Side-chain changes in a minibinder against CcdB

The binder covers a mixed surface of the toxin CcdB from Alphaproteobacteria: a loop with exposed backbone and nonpolar side chains, neighbouring strands, and a leucine-rich stretch of helix. Two helices of the 71-residue binder lie across it. Binding was never measured, and every structure and outcome here is a computed prediction.

Target sequence: MARFDVHRLKGAPDLLVVNVQAEFLDHLGSRVVVPLAPLGSVRQEVFSTLKPEIEVGGEPYILSTPDLGAALLSEFGEYVANVEARYRDDITRALDVLLTGF

Starting binder sequence: SEEIRRILAEIERGHGELEAFIRDFLRRRASGEANSEAAIQAFRRENTEFAKEVLRMLSEAERLMEEAAAS

Co-folded model of the target and the binder:
């Protein structure tokens, strides 16, 4: 599993998460992840630096950075995509806002 | 360096504590416990705070490794 991979979770198969954990920690049994919320679920949601848009499989999502958490490797389900090439800077910036603004 | 090694050890310890915390919650859910919305939200809050602390330490470790590589 690589940094910026998008997976489903076994306990919530409709939920997508982005792996944000650095690869030099691949020996660990858990990963820090950020959930992706479907864009159409909130009518007045506005993209921001903290919550950027992430397109996965042609569908728009919001990076729900305040809901960041950790998951065990055993909780990860289907690999969906890697978003590094397009979204690494946006995701990194969102994490910086989260850690310094909170 | 000694500083990088210390931070990596703290990251490993923090992950170990976080993994135990998650495994305990998942075990309780599987046995029919901790199913209330309040219990789930309490778990989410604690998980988020643990993960943020781990992420801070990861960011510091990455910064130090980049500095060492640049010198």
């Amino acid at each position: 599993m690589a940094r910026f991979d998008v997976h489903r979770l076994k306990g919530a198969p409709d939920l997508l998460v982005v792996n944000v954990q650095a690869e030099f920690l691949d020996h660990l049994g858990s990963r820090v992840v950020v959930p992706l919320a479907p864009l159409g679920s909130v009518r007045q949601e506005v993209f921001s630096t903290l919550k950027p848009e992430i397109e996965v499989g042609g569908e728009p999502y919001i990076l729900s950075t305040p809901d960041l958490g950790a998951a065990l490797l055993s909780e990860f389900g289907e690999y969906v995509a890697n978003v590094e090439a397009r979204y690494r800077d946006d995701i990194t910036r969102a994490l910086d806002v989260l850690l310094t603004g909170f | 360096s000694e500083e990088i090694r210390r931070i990596l050890a703290e990251i490993e310890r923090g992950h170990g504590e976080l993994e135990a915390f998650i495994r305990d919650f998942l075990r309780r859910r599987a046995s029919g416990e901790a199913n209330s919305e309040a219990a789930i939200q309490a778990f989410r809050r604690e998980n988020t705070e643990f993960a943020k602390e781990v992420l801070r330490m990861l960011s510091e470790a990455e910064r130090l490794m980049e500095e060492a590589a640049a010198s």

Each round alters the parent, meaning the best design so far. Target residues are identified as such; all others are the binder's.

Round 1 tries M15H's counterpart on helix 1 and a change on helix 2, H15M/L58Q, and what the pair does to predicted binding is strengthen it greatly. L58 lay against target F24 and L25, whereas Q58 hydrogen-bonds to the backbone of target V20 and A22. M15 gives up a hydrogen bond to target Q21. Satisfying the loop's backbone probably explains the gain, though neither change is tested alone. Both carry forward.

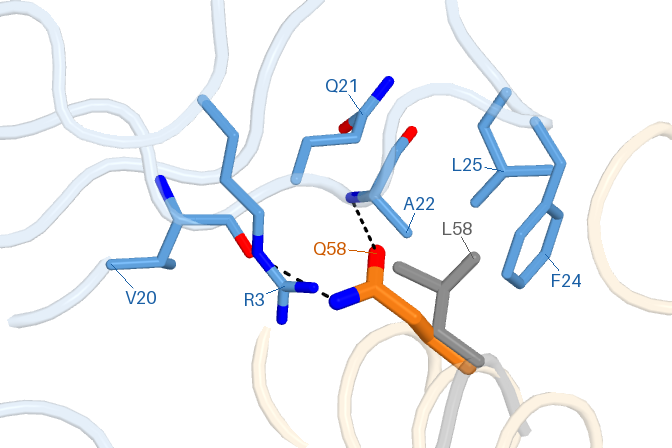
L58Q beside target R3, V20, Q21, A22, F24 and L25, with the old side chain gray, the new one orange and target residues blue. Dashes in these pictures mark polar contacts in a single prediction; the discussion ignores those that don't recur across predictions.

For R56A/Q58E in round 2, the predicted outcome is a loss of affinity. A56 scarcely reaches target L99, where arginine rested. E58 bonds to target Q21 but loses both backbone bonds, plausibly because glutamate lacks glutamine's hydrogen-bond donor. The parent stays.

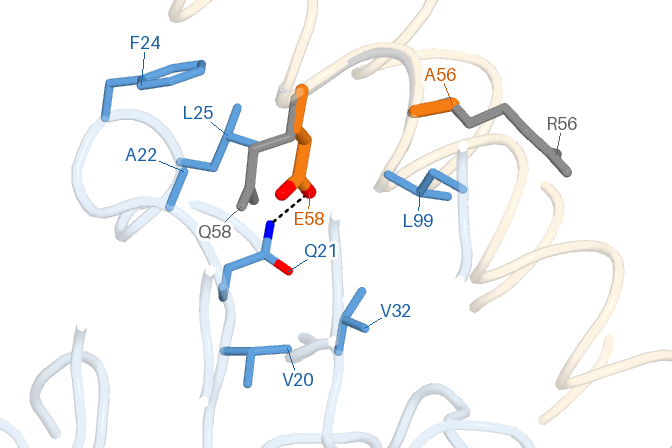
Q58E and R56A near target V20, Q21, A22 and L99.

With N47I/E62W in round 3, modelled binding weakens sharply. I47 still touches target G69 but cannot make asparagine's hydrogen bond to the backbone of target A70. W62 stays against target F24 but forfeits the salt bridge to target R3. Nonpolar bulk seems a poor substitute for these polar links, and the pair is dropped.

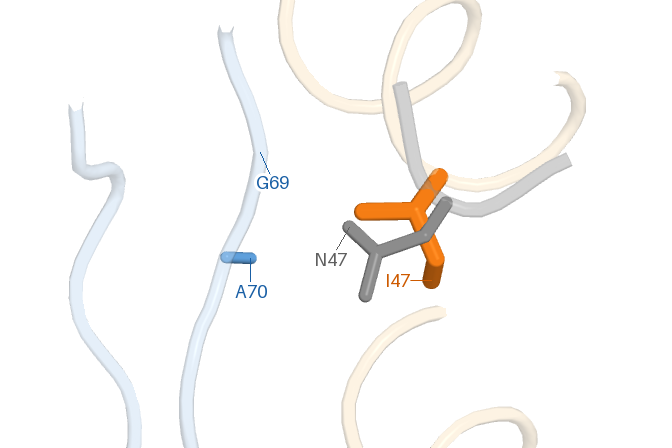
N47I beside target G69 and A70.

With L55Q/E62F in place for round 4, predicted binding is far weaker than the parent's. Q55 leaves target L95 and puts a polar amide against target L68 and L99, while F62 loses the salt bridge to target R3. Either could be costly, and neither is kept.

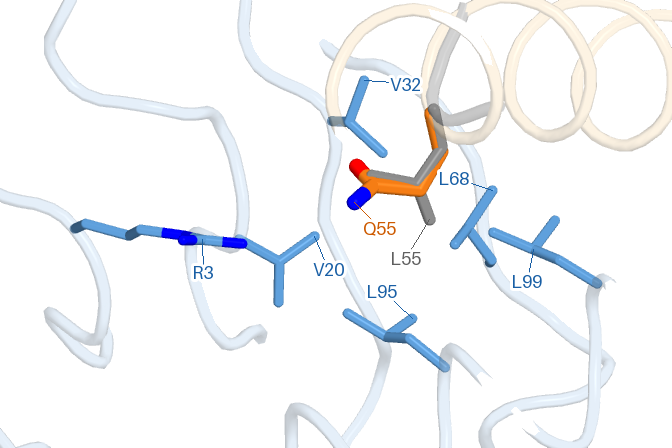
L55Q among target V20, V32, L68, L95 and L99.

Round 5 brings I22L/N47F, and the computed effect on binding is strongly unfavorable. I22 sat on target A70 and L72, but L22 only grazes the surface. F47 touches target G69 and A70 without the backbone hydrogen bond. L18 and E19 also lose contacts, suggesting that helix 1 sits less snugly. The parent stands.

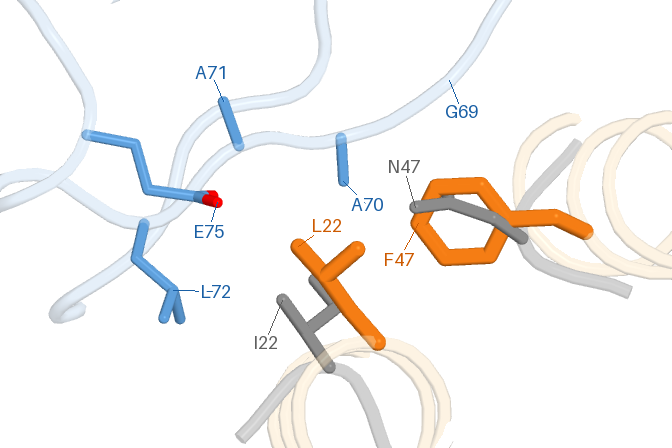
I22L and N47F near target G69, A70, L72 and E75.

What E12L/S59F does in round 6 is strengthen predicted binding. Both old side chains were polar and hardly reached the target. Now L12, on helix 1, meets target L28, and F59, on helix 2, covers target L95 and L99. Burying these leucines is the likely benefit, although each change's share is unknown. Both join the parent.

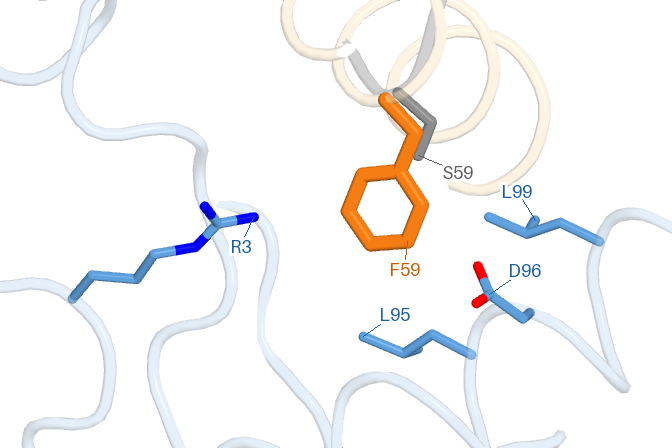
S59F beside target R3, L95, D96 and L99.

For T48L/Q58Y in round 7, the prediction is a large loss of affinity. L48 touches target L68 but loses threonine's hydrogen bond to its backbone. Y58 lies along the target loop without glutamine's bonds to target Q21 and A22. Contact alone apparently cannot repay the lost bonds, and both changes are discarded.

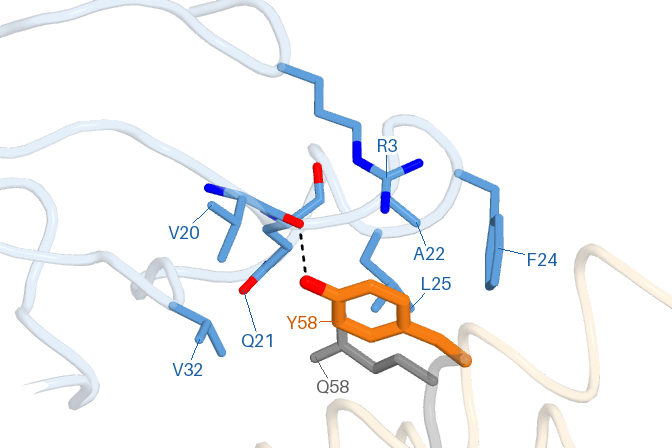
Q58Y beside target V20, Q21, A22 and L25.

With K52I/F59Y in round 8, modelled binding holds steady. K52 spanned target L68, L98 and L99, of which the shorter I52 reaches only L98. Y59 keeps the ring's leucine contacts and adds a hydrogen bond to the backbone of target V20. The effects may cancel or may both be small. The parent is retained.

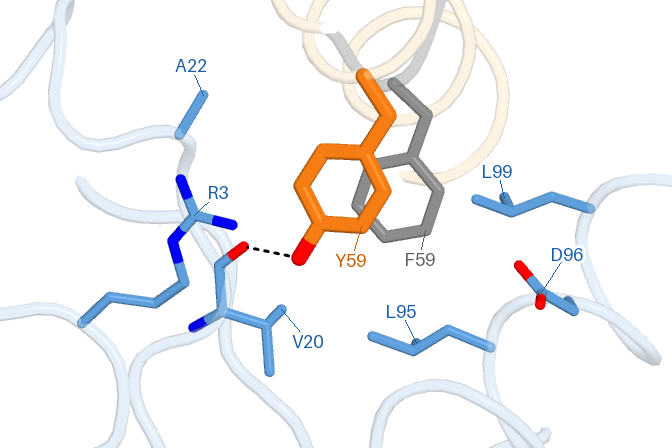
F59Y among target V20, A22, L95 and L99.

With L18A/L26Q in place for round 9, binding is expected to be weaker than the parent's. These helix 1 leucines rested on target A70 and E75 respectively, and their replacements only brush the surface. Nonpolar coverage here seems useful, so both leucines remain.

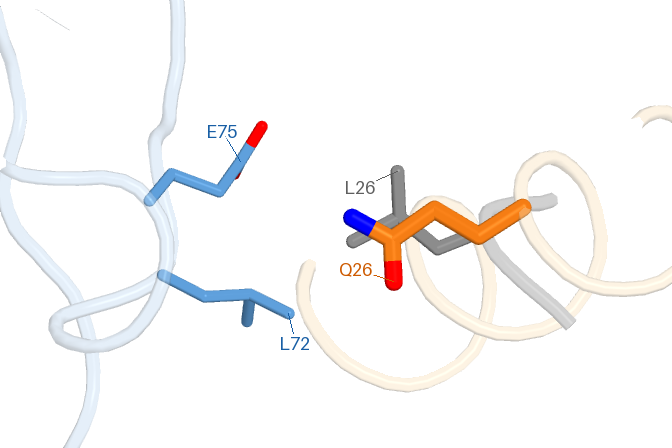
L26Q beside target L72 and E75.

Round 10 brings M15H/F50Q, and the predicted effect on binding is favorable. The restored H15 touches target L28, as methionine did, and adds a hydrogen bond to target S30. Q58 regains its bond to the backbone of target V20 while losing one to target Q21. Position 50 has no lasting target contact before or after, so contacts cannot explain any part it plays. Both changes carry forward.

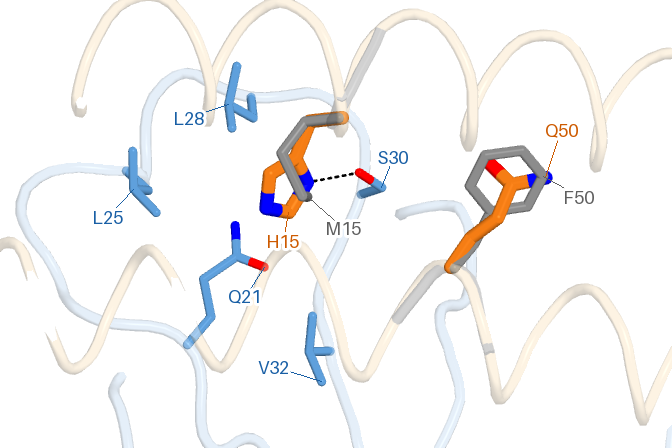
M15H and F50Q, shown with target Q21, L25, L28, S30 and V32.

What H15Y/A51M does in round 11 is weaken predicted binding greatly. Y15 trades the hydrogen bond to target S30 for one to target Q21. A51 touched only target G69, while M51 also reaches target V32, L68 and A70. Yet L55 and Q58 lose contacts, suggesting that the added bulk displaces helix 2. The parent stays.

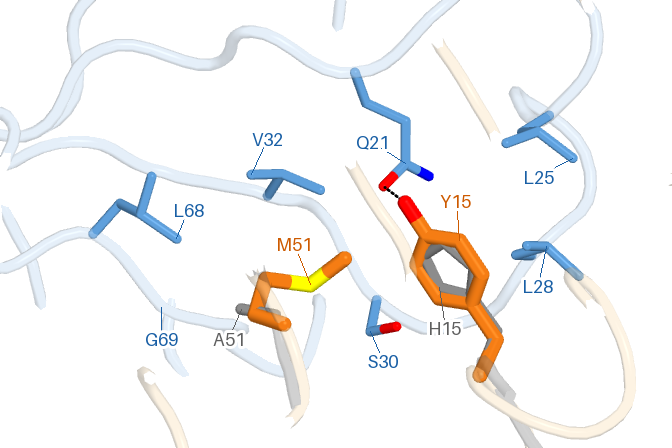
H15Y and A51M near target Q21, S30, V32, L68 and G69.

For L12M/K52V in round 12, the predicted outcome is essentially unchanged affinity. M12 sits more loosely by target L28 than leucine did, and V52 keeps target L68 while exchanging target L98 for F102. Both positions appear tolerant, but neither change is adopted.

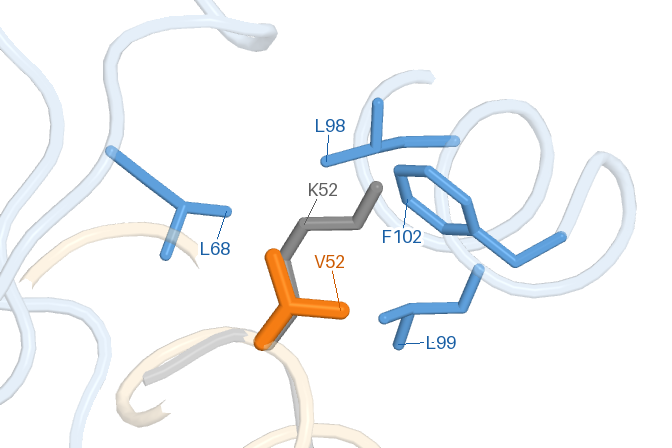
K52V among target L68, L98, L99 and F102.

With L8F/N47D in round 13, computed binding stays level. F8 rests on target F24 as leucine did. D47 preserves the hydrogen bond to the backbone of target A70, which may be why it is tolerated where designs with isoleucine or phenylalanine fared badly. The parent is unchanged.

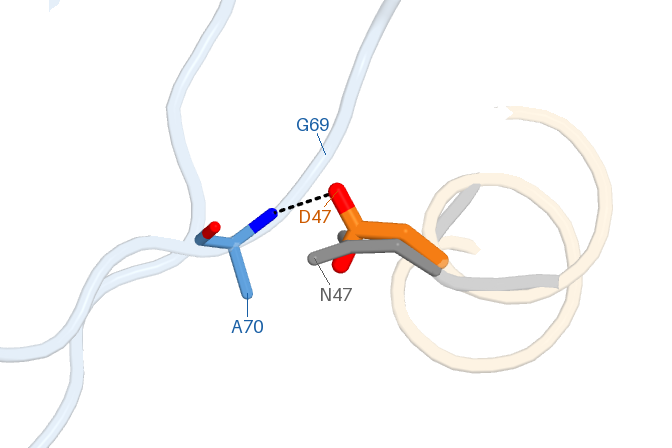
N47D beside target G69 and A70.

With I22K/Q58W in place for round 14, modelled binding is far weaker than the parent's. K22 gains a salt bridge to target E75 and a bond to the backbone of target A70. W58 touches more of the target but loses both backbone bonds, and H15 loses its bond to target S30. The losses seem to outweigh the gains, and the pair is rejected.

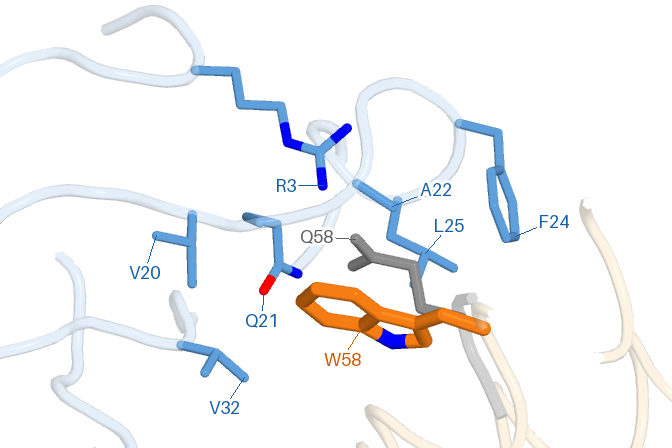
Q58W among target V20, Q21, A22, L25 and V32.

Round 15 brings R56Y/Q58F, and the expected effect on binding is strongly unfavorable. Y56 settles on target L99, which arginine only skimmed. F58 cannot hydrogen-bond to the target loop, and E62 loses its salt bridge to target R3, perhaps because the ring crowds this corner. Neither change is kept.

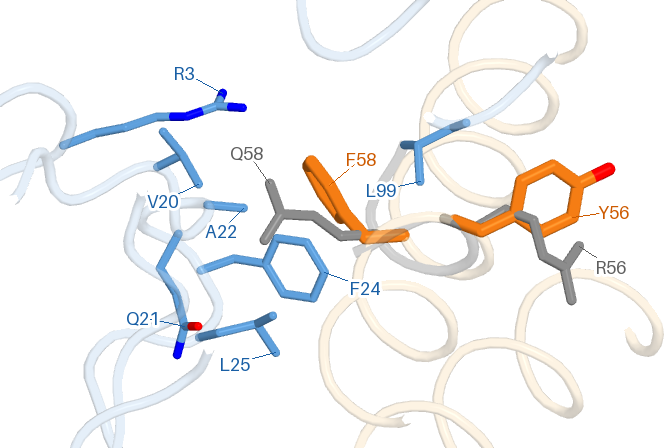
Q58F and R56Y near target R3, A22, F24 and L99.

What L8V/I22L does in round 16 is leave predicted binding about as it is. The shorter V8 nearly loses target F24, while L22 keeps target A70 and L72 and adds target A71. This tolerance of L22 suggests that N47F was the main problem in round 5, although the parents differ. The parent stands.

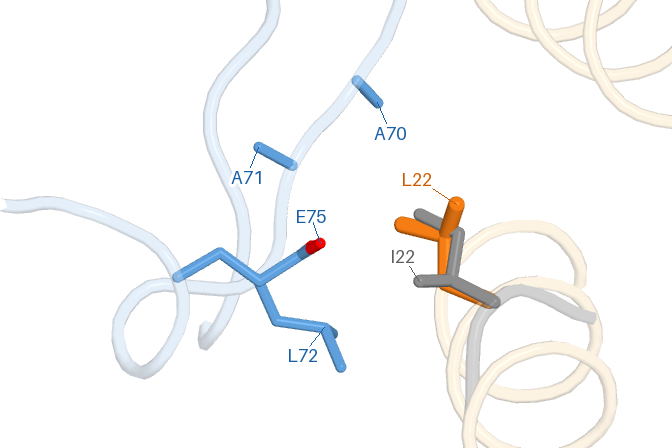
I22L beside target A70, A71, L72 and E75.

The best design overall comes from round 10 and is predicted to bind far better than the start, with a confidently modelled interface. It carries E12L/F50Q/L58Q/S59F, position 15 having returned to histidine.

Final binder sequence: SEEIRRILAEILRGHGELEAFIRDFLRRRASGEANSEAAIQAFRRENTEQAKEVLRMQFEAERLMEEAAAS

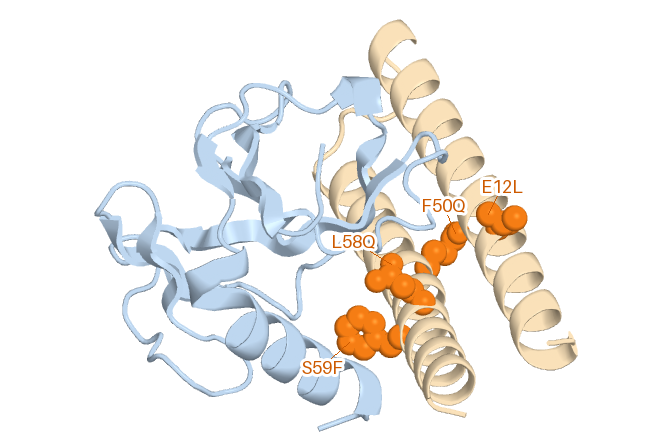
The final complex, with the target pale blue, the binder pale orange and side chains that differ from the start as orange spheres.

Against this target, the predictions favor compact polar side chains facing exposed backbone. Glutamine at 58, bonding to target V20 and A22, is the clearest case: every design replacing it fares worse, though always alongside a second change. Position 47 suits asparagine or aspartate against target A70. T48, H15 and E62 also appear worth keeping for their polar links to target L68, S30 and R3 respectively.

Around these links, the predictions favor nonpolar cover: L55 and an aromatic residue at 59 over target L95 and L99, and L18, L26 and isoleucine or leucine at 22 along target A70 to E75. Positions 8, 12 and 52 allow some variety. Avoid aromatic rings or glutamate at 58, extra bulk at 15 and 51 together, and changes that buy contact area at the price of a backbone hydrogen bond or the salt bridge.